# Designing an antibody against a DUF4351 protein

A lone tyrosine is the only aromatic residue in a mostly helical, strongly acidic site on the DUF4351 domain-containing protein of *Halanaerobium saccharolyticum*. This protein is our target, and the binder is an antibody Fv.

Target sequence, possibly one domain of the protein: MREEGKLAGKKEGIREGFLDGRKEGKKEELIETIVRLTTKKLEINSLSPKLEEKLDNTELRTLKIIRDNLLTIESLEDLEEYLN

Starting antibody: VH: EVQLQESGPSLVKPSQTLSLTCSVTGDSVTSKSWSWIRKFPGNKLEYMGYISSSGDTLYHPSLKSRISITRDTSKNQHYLQLSSVTTEDTATYYCANRPLQYWGEGTLVTVSA VL: DIVLTQSPATLSVTPGDSVSLSCRASQSISQLLHWYQQKSHESPRLLIKYSGLLVSGIPSRFSGSGSGTDFTLSINSVETEDFGMYFCQQSFQKLRTFGGGTKLEIK

Predicted complex (target, then binder):
């Protein structure tokens, strides 16, 4: 009985850790996609370090919104509007 | 922290040009886009237009023949000019950044003979 | 031009009531809908951005939802400081537009 409770708690902790790691990997992939597609669309080599820092600090929810509206981004300022 | 402040006349006669200044602190006027918004009596908000970081402008279609938004980089200011005003242009005028997160205090402009 | 229609025009409530304000767009605007509060003699205050992202410093009793054309601002347990005008605003197009507003007033 105590062993089952201990196993259940350990199992829950591993699941939470896996979900957290998946979120970070999904965020990193989204940022990389946004950077690559934006730089290609705007015909520039890279984003500034300041703009990349803003992207790194942007919530996953907002990054998904940027991804879903990439076609409307016609300037760096269009992208910056989503960021703080 | 970005701060904005409108200034200009509070009373303008019909047919004259309304001219307002927005002074920007905490950011450069050329690094961002800046917007003008007005609120009519009766609490209706109208987005008037913006000047982009590159200097391009976009104006509300109903204002296109009368509006001009410009900037002066040396003073870190941007400006609204609205020509041929009528009493229907009586409103509180605001400047704001492009996301409309930072707003000036607003300035009431009355158009009256 | 994207027209935003807010309803109701006026909402009379007692402090402690929970309320929902509606904003409907004339075309899909994804989640690019933002909510503002404006009290008398004040500038508009951004409450919610991108349909549901609560702005830092705004009380958690405010929340937003919706996507596409139908959006809702909810206030859980209205406080006396919440009375005033509420506006929705879209950023889907470069030409921003505002809804006509909802007046939240004391019953």
């Amino acid at each position: 009985m105590r062993e089952e409770g201990k196993l259940a708690g350990k199992k829950e902790g591993i699941r939470e850790g896996f979900l957290d790691g998946r979120k970070e990997g999904k965020k990193e992939e989204l940022i990389e996609t946004i950077v690559r597609l934006t730089t290609k669309k705007l015909e520039i080599n890279s984003l500034s370090p300041k703009l990349e820092e803003k992207l790194d600090n942007t919530e996953l929810r907002t990054l998904k919104i940027i991804r879903d509206n990439l076609l409307t981004i016609e300037s760096l300022e269009d992208l910056e509007e989503y960021l703080n | 922290e970005v701060q904005l402040q409108e200034s200009g006349p509070s009373l303008v006669k019909p047919s004259q040009t309304l001219s307002l200044t927005c002074s920007v602190t905490g950011d450069s006027v050329t690094s961002k886009s800046w917007s003008w918004i007005r609120k009519f009596p009766g609490n209706k908000l109208e987005y008037m237009g913006y000047i982009s970081s590159s200097g391009d402008t976009l104006y509300h279609p109903s204002l296109k023949s009368r509006i001009s938004i410009t900037r002066d980089t040396s003073k870190n200011q941007h400006y609204l000019q609205l020509s041929s005003v009528t009493t229907e242009d009586t409103a509180t005028y605001y400047c704001a950044n492009r996301p409309l997160q930072y707003w000036g205090e607003g300035t009431l402009v009355t158009v009256s003979a | 031009d994207i027209v935003l229609t807010q309803s109701p025009a006026t909402l009379s409530v007692t402090p402690g009531d929970s309320v929902s304000l509606s904003c409907r767009a004339s075309q899909s605007i994804s989640q690019l809908l933002h909510w503002y509060q404006q009290k008398s003699h004040e500038s508009p205050r951004l409450l919610i951005k991108y349909s549901g992202l609560l702005v830092s410093g705004i009380p958690s009793r405010f929340s937003g939802s919706g996507s596409g054309t139908d959006f809702t601002l909810s206030i859980n347990s209205v406080e006396t400081e919440d009375f005033g005008m509420y506006f929705c605003q879209q950023s889907f197009q470069k030409l921003r537009t505002f809804g006509g507003g909802t007046k939240l007033e004391i019953k």

Numbering runs sequentially along each chain, without a standard antibody scheme. Nothing here is measured: the structures are computed, and each effect on binding is a judgment drawn from how a predictive model rates the interface.

At the start, light-chain Leu32 and Tyr50 rest against that tyrosine, target Tyr82, while the light chain also reaches target Arg61, Ile65 and Asn69. Polar and basic residues from the two chains meet target Glu77, Asp78 and Glu81. Each trial mutates the parent sequence, meaning the best design so far, and is compared with it.

## 1. Heavy-chain S33H

Heavy-chain S33H ranks worse, so the parent sequence stays. Ser33 hydrogen-bonds to target Glu77 through both backbone and side-chain interactions, whereas histidine only leans against it. Farther away, light-chain Gln31 leaves target Ile65, and light-chain Lys94 loses its salt bridge to target Asp78. The ring may be too bulky for the close approach that serine allows.

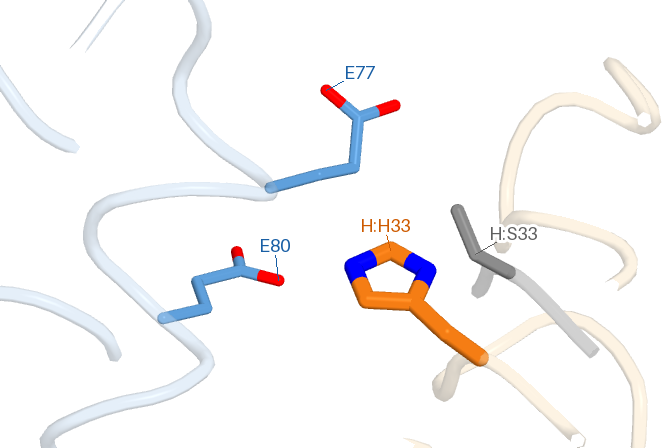
Heavy-chain S33H beside target Glu77 and Glu80, with the old side chain gray, the new one orange and target residues blue. Only one of the repeated predictions is pictured each time, with dashes for its possible hydrogen bonds; the discussion ignores those that don't recur across predictions.

## 2. Heavy-chain R98T, light-chain Y50F/F92L/R96I

Heavy-chain R98T with light-chain Y50F/F92L/R96I is far inferior by the score and is discarded. Heavy-chain Thr98 gives up arginine's salt bridges to target Glu77, Asp78 and Glu81, and light-chain Ile96 gives up the bridge to Glu81. Light-chain Phe50 still lies against target Ile65 and Tyr82 but lacks the backbone hydrogen bond with Arg61, while position 92 remains marginal. Stripping positive charge from both chains opposite an acidic patch is a plausible cause, although no mutation is isolated.

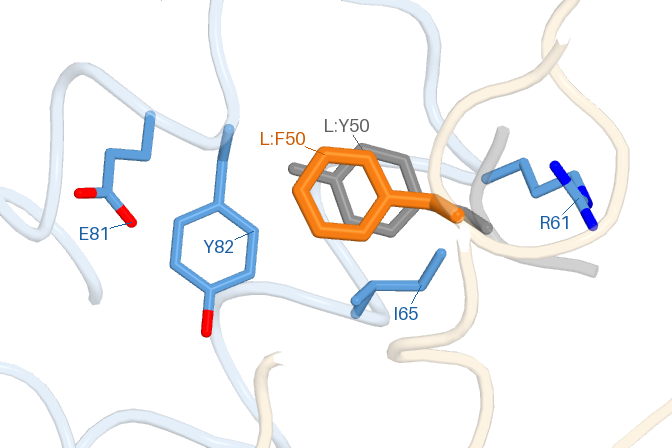
Light-chain Y50F with target Arg61, Ile65, Glu81 and Tyr82.

## 3. Heavy-chain S53V, light-chain K49L/Y50S/S91D

With heavy-chain S53V and light-chain K49L/Y50S/S91D, predicted binding is greatly reduced, and the parent sequence stands. The variant cannot be placed reliably, so we can reason only from the old contacts. Valine lacks the hydroxyl that heavy-chain Ser53 offers target Glu77. In the light chain, Ser50 removes the ring covering target Ile65 and Tyr82, Asp91 could be repelled by target Glu81, and Leu49 replaces a lysine that only grazes target Asn84.

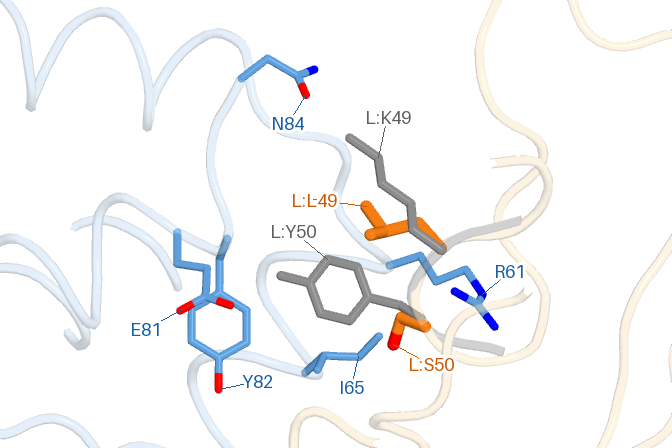
Light-chain K49L/Y50S, laid onto the parent's pose, with target Arg61, Ile65, Glu81, Tyr82 and Asn84.

## 4. Light-chain S30N

Light-chain S30N is predicted to be advantageous and enters the parent sequence. Asparagine keeps serine's hydrogen bond to target Asn69 and also packs against that residue. Its light-chain neighbors gain too: Gln31 now hydrogen-bonds to target Asp68 and Asn69, and Gly52 makes a backbone hydrogen bond with target Arg61. A slightly longer polar side chain, able to both donate and accept, seems to organize a wider network.

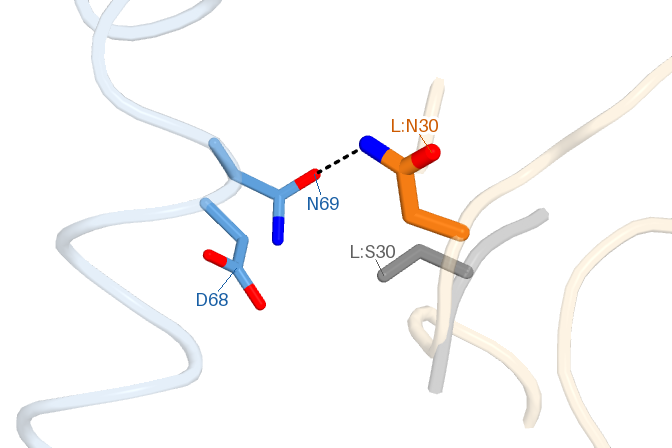
Light-chain S30N with target Asp68 and Asn69.

## 5. Light-chain Q31M/L53M

Light-chain Q31M/L53M ranks worse and is not kept. Gln31 lies against target Ile65 and bonds to Asp68 and Asn69, but Met31 merely brushes target Arg61. Met53 retains leucine's contact with Arg61 and extends to target Glu59. The likelier cost is therefore at position 31, where methionine offers similar length without the hydrogen-bonding amide.

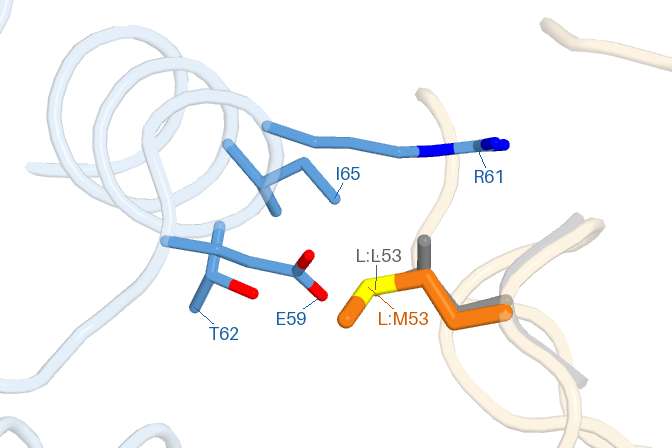
Light-chain L53M with target Glu59, Arg61, Thr62 and Ile65.

## 6. Light-chain Q31N/L32M

Light-chain Q31N/L32M is predicted to be severely damaging and is dropped. Asn31, a methylene shorter than glutamine, still bonds to target Asn69 but misses Asp68 and Ile65. Met32 keeps leucine's contact with target Asn69 and loses Tyr82. Light-chain Leu53 picks up target Ile65, while heavy-chain Arg98 loses its bridge to target Glu77. Reach and shape appear to matter in this loop even when the chemical class is conserved.

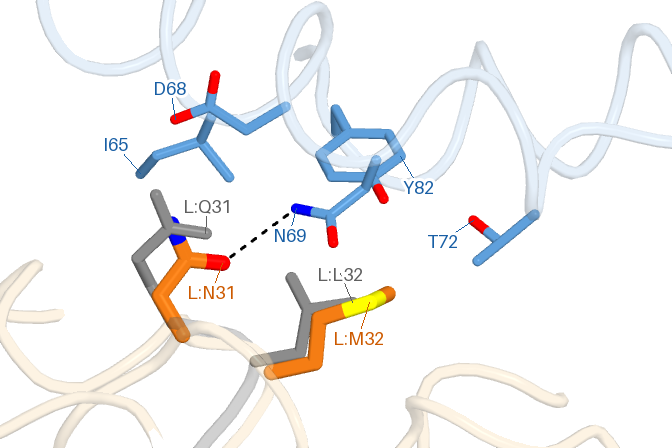
Light-chain Q31N/L32M with target Ile65, Asp68, Asn69, Thr72 and Tyr82.

## 7. Heavy-chain S33N, light-chain Y50L

Heavy-chain S33N with light-chain Y50L is inferior by the score, leaving the parent sequence in place. Asn33 keeps the backbone bond with target Glu77, but its other hydrogen bond moves to target Ser75. Leu50 touches target Tyr82 without spanning to Ile65 as tyrosine does.

New contacts appear, including a hydrogen bond from light-chain His34 to target Glu81. However, heavy-chain Ser53 loses a hydrogen bond to Glu77, and heavy-chain Arg98 loses its bridges to Glu77 and Glu81. Either mutation could drive this rearrangement.

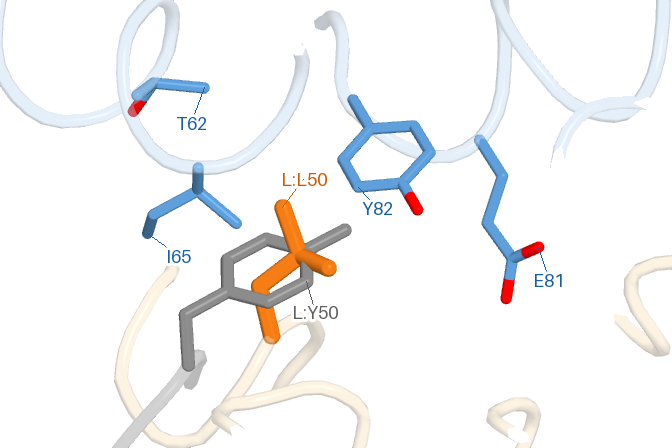
Light-chain Y50L with target Thr62, Ile65, Glu81 and Tyr82.

## 8. Heavy-chain R98L

After heavy-chain R98L, predicted binding is essentially unchanged, and the parent sequence keeps arginine. The salt bridges to target Glu77, Asp78 and Glu81 give way to a faint touch on Glu81. Hydrogen bonding to Glu77 also passes from heavy-chain Ser33 to Ser54, which may compensate, but the contacts do not fully explain the result. A residue that looks central in a model can still be replaceable.

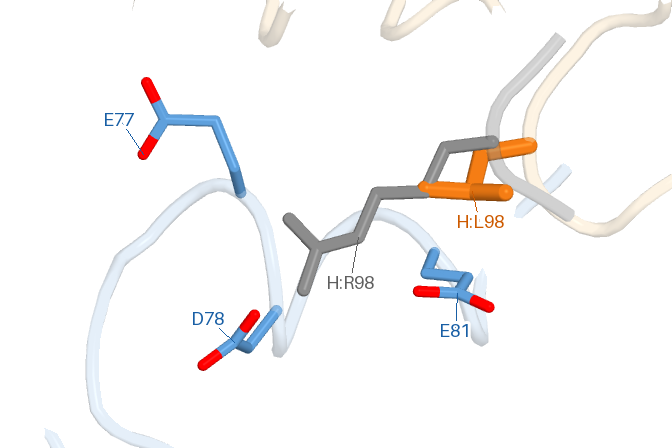
Heavy-chain R98L with target Glu77, Asp78 and Glu81.

## 9. Heavy-chain P99S, light-chain N30S

Heavy-chain P99S with light-chain N30S ranks worse and is set aside. Ser99 hardly reaches target Glu81, against which proline rests. Ser30 still bonds to target Asn69, but its packing goes, as do the light-chain Gln31 and Gly52 hydrogen bonds gained in trial 4. New bonds from light-chain Tyr50 to target Arg61 and the Glu81 backbone apparently do not make up the difference. This reversal supports a role for Asn30, though losing proline may contribute.

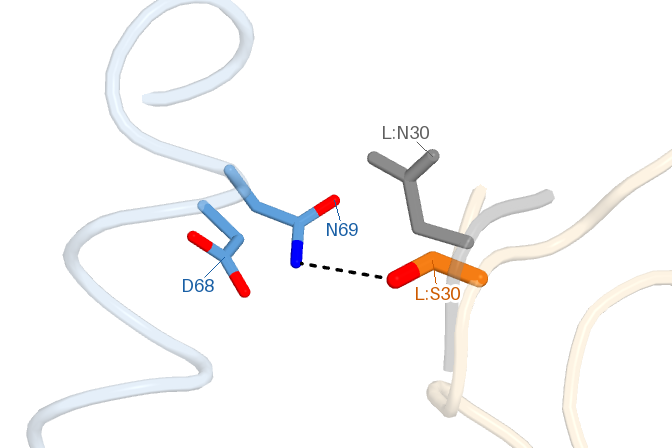
Light-chain N30S with target Asp68 and Asn69.

## 10. Heavy-chain S53K, light-chain G52F

Heavy-chain S53K with light-chain G52F is superior by the score, and both mutations join the parent sequence. Lys53 gives up serine's side-chain bond to target Glu77 but keeps the backbone bond, lies along that glutamate and forms a salt bridge with target Glu80. Phe52 trades glycine's backbone bond with target Arg61 for packing against Arg61 and Ile65. A cation among acids and a ring on nonpolar surface both make chemical sense, and we cannot divide the credit.

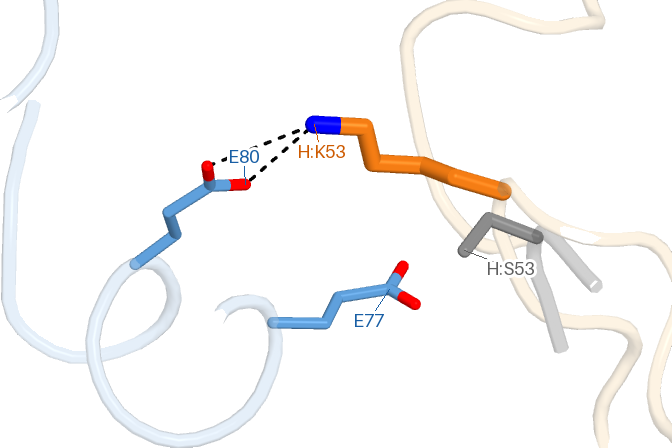
Heavy-chain S53K with target Glu77 and Glu80.

## 11. Light-chain Q31T/F92L

Light-chain Q31T/F92L reduces predicted binding and is not retained. Thr31 loses the hydrogen bonds to target Asp68 and Asn69 and only skims Ile65. Leu92 scarcely meets target Thr72, where phenylalanine packs in the parent, and heavy-chain Lys53 loses its backbone bond with target Glu77. Both replacements are smaller and probably fall short of their partners.

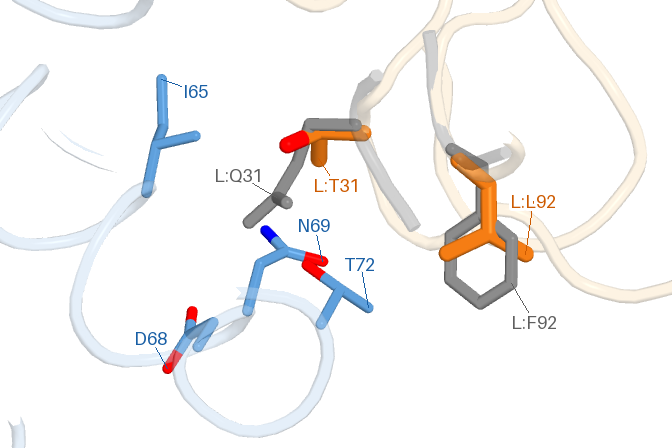
Light-chain Q31T/F92L with target Ile65, Asp68, Asn69 and Thr72.

## 12. Heavy-chain K53Y, light-chain N30D

Heavy-chain K53Y with light-chain N30D ranks far worse, so neither is kept. No dependable pose emerges to show the new contacts. Tyrosine cannot form lysine's salt bridge with target Glu80. Aspartate replaces the amide facing target Asn69 with a negative charge near target Asp68, so repulsion is a reasonable but unproven explanation.

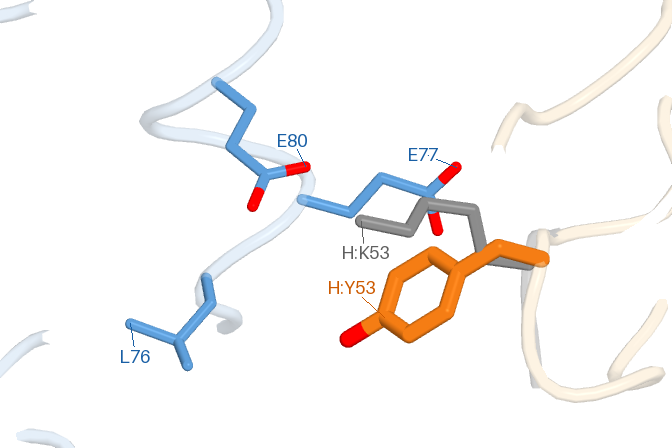
Heavy-chain K53Y, laid onto the parent's pose, with target Leu76, Glu77 and Glu80.

## 13. Light-chain F52Y/L53N/K94Y/R96Q

Light-chain F52Y/L53N/K94Y/R96Q is predicted to be highly damaging and is discarded. Its placement is again uncertain. In the parent, Lys94 pairs with target Glu74 and Asp78, and Arg96 with target Glu81; neutral replacements cannot make these salt bridges. Positions 52 and 53 also become more polar where they rest on target Arg61. Lost charge and disturbed packing may both contribute.

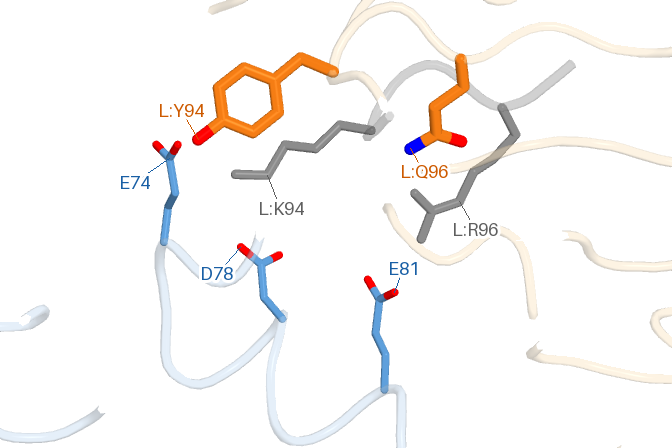
Light-chain K94Y/R96Q with target Glu74, Asp78 and Glu81.

## 14. Light-chain N30T/L53E

With light-chain N30T/L53E, predicted binding is sharply reduced, and the parent sequence stays. Thr30 bonds to target Asn69 without asparagine's packing, and light-chain Gln31 loses its hydrogen bonds, just as with serine at position 30. Glu53 exchanges leucine's contact with target Arg61 for a hydrogen bond to Thr62, bringing its charge close to target Glu59.

Heavy-chain Arg98 also loses its bridge to target Glu77. Repulsion and the weakened network probably outweigh new hydrogen bonds from light-chain Lys49 and Tyr50 to target Asn84 and the Glu81 backbone.

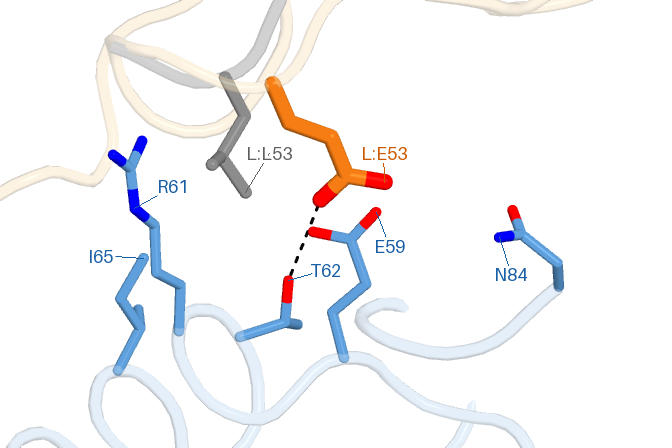
Light-chain L53E with target Glu59, Arg61, Thr62, Ile65 and Asn84.

## 15. Heavy-chain K53Y/P99H, light-chain K49N/K94R

Heavy-chain K53Y/P99H with light-chain K49N/K94R is predicted to be tolerated, ranking about level with the parent sequence without replacing it. Heavy-chain Tyr53 lies against target Glu77 and Glu80, with a hydrogen bond to Glu80 in place of the salt bridge. His99 keeps proline's packing on target Glu81 and adds a hydrogen bond.

Light-chain Arg94 holds the bridge to target Asp78 and swaps the Glu74 bridge for a hydrogen bond to target Ser75, while Asn49 loses only a marginal contact. Since K53Y is accommodated here, suspicion in trial 12 shifts toward light-chain N30D.

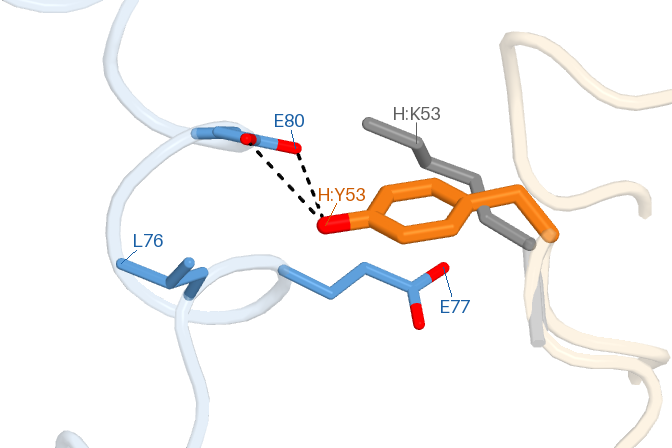
Heavy-chain K53Y with target Leu76, Glu77 and Glu80.

## 16. Heavy-chain K53G/R98V, light-chain L32N/K94Y

Heavy-chain K53G/R98V with light-chain L32N/K94Y is far inferior by the score and is dropped. The model finds no trustworthy arrangement. The mutations remove basic side chains that serve target Glu74, Glu77, Asp78, Glu80 and Glu81, along with the leucine against target Asn69 and Tyr82. Heavy-chain Arg98 alone is replaceable in trial 8, but losing several positive charges together may be too much.

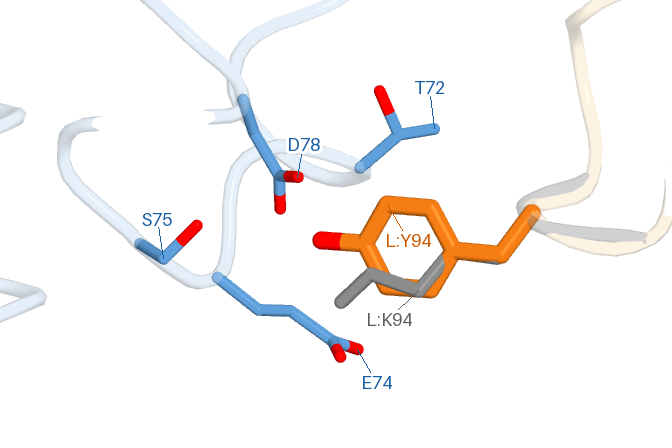
Light-chain K94Y, laid onto the parent's pose, with target Thr72, Glu74, Ser75 and Asp78.

## 17. Light-chain L53I/F92Y/K94R/R96K

Light-chain L53I/F92Y/K94R/R96K improves predicted binding and becomes the parent sequence. Each position keeps its character and a partner: Ile53 rests on target Arg61, Tyr92 on target Thr72, and Arg94 and Lys96 pair with target Asp78 and Glu81, respectively. The bridge from position 94 to target Glu74 disappears, suggesting that it is dispensable. These contacts do not explain the gain or single out a mutation.

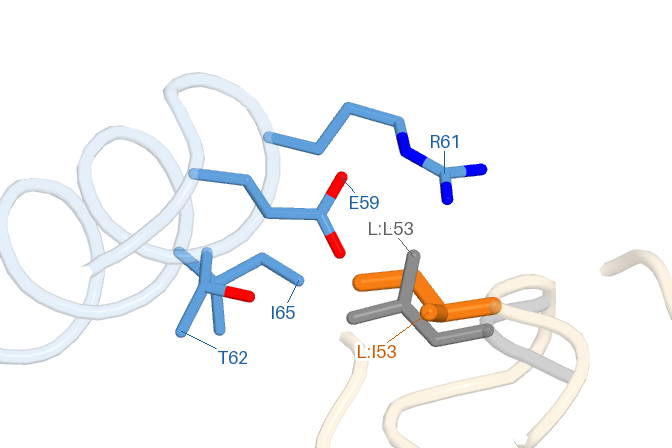
Light-chain L53I with target Glu59, Arg61, Thr62 and Ile65.

## 18. Light-chain N30Y

Light-chain N30Y ranks worse, so asparagine stays. Tyrosine makes only glancing contact with target Asn69, losing both the hydrogen bond and the packing, and light-chain Gln31 slips off target Ile65. The large ring seems unable to bring a polar group to where the compact amide sits.

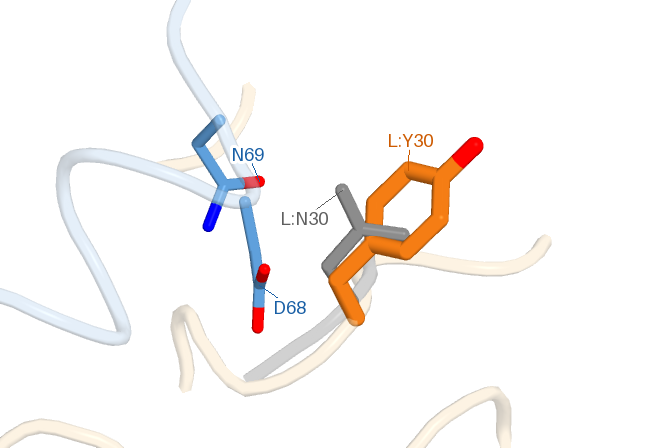
Light-chain N30Y with target Asp68 and Asn69.

## The resulting design

The best design comes from trial 17. It carries heavy-chain S53K and light-chain S30N/G52F/L53I/F92Y/K94R/R96K, ranks far better than the start and has a confidently predicted interface.

Final antibody: VH: EVQLQESGPSLVKPSQTLSLTCSVTGDSVTSKSWSWIRKFPGNKLEYMGYISKSGDTLYHPSLKSRISITRDTSKNQHYLQLSSVTTEDTATYYCANRPLQYWGEGTLVTVSA VL: DIVLTQSPATLSVTPGDSVSLSCRASQSINQLLHWYQQKSHESPRLLIKYSFILVSGIPSRFSGSGSGTDFTLSINSVETEDFGMYFCQQSYQRLKTFGGGTKLEIK

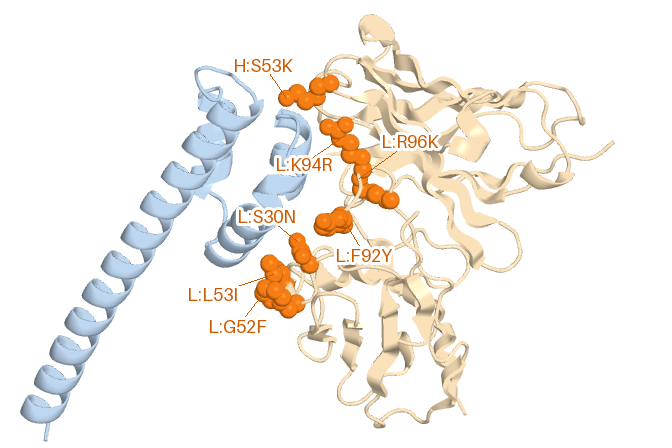
The whole final complex, with the target pale blue, the binder pale orange and side chains that differ from the start as orange spheres.

## What this target wants

Around target Asp68 and Asn69, the predictions favor neutral amides of the appropriate length: light-chain Asn30, supported by single mutations, and Gln31, supported by combined ones. Across target Arg61, Ile65 and Tyr82, they favor nonpolar and aromatic packing from light-chain Leu32, Tyr50, Phe52 and Ile53, with another ring at position 92 against target Thr72.

On the acidic patch, they favor lysine or arginine at light-chain 94 and 96, facing target Asp78 and Glu81, and a small serine at heavy-chain 33 for target Glu77. Heavy-chain Lys53 reaches target Glu80, although tyrosine is tolerated in one combination, and heavy-chain Arg98 can give way to leucine despite its salt bridges.

The predictions disfavor bulky rings at heavy-chain 33 and light-chain 30. On the less direct evidence of combined mutations, they also argue against shortening light-chain Gln31, placing acids near target Glu59 or Asp68, and removing several positive charges at once.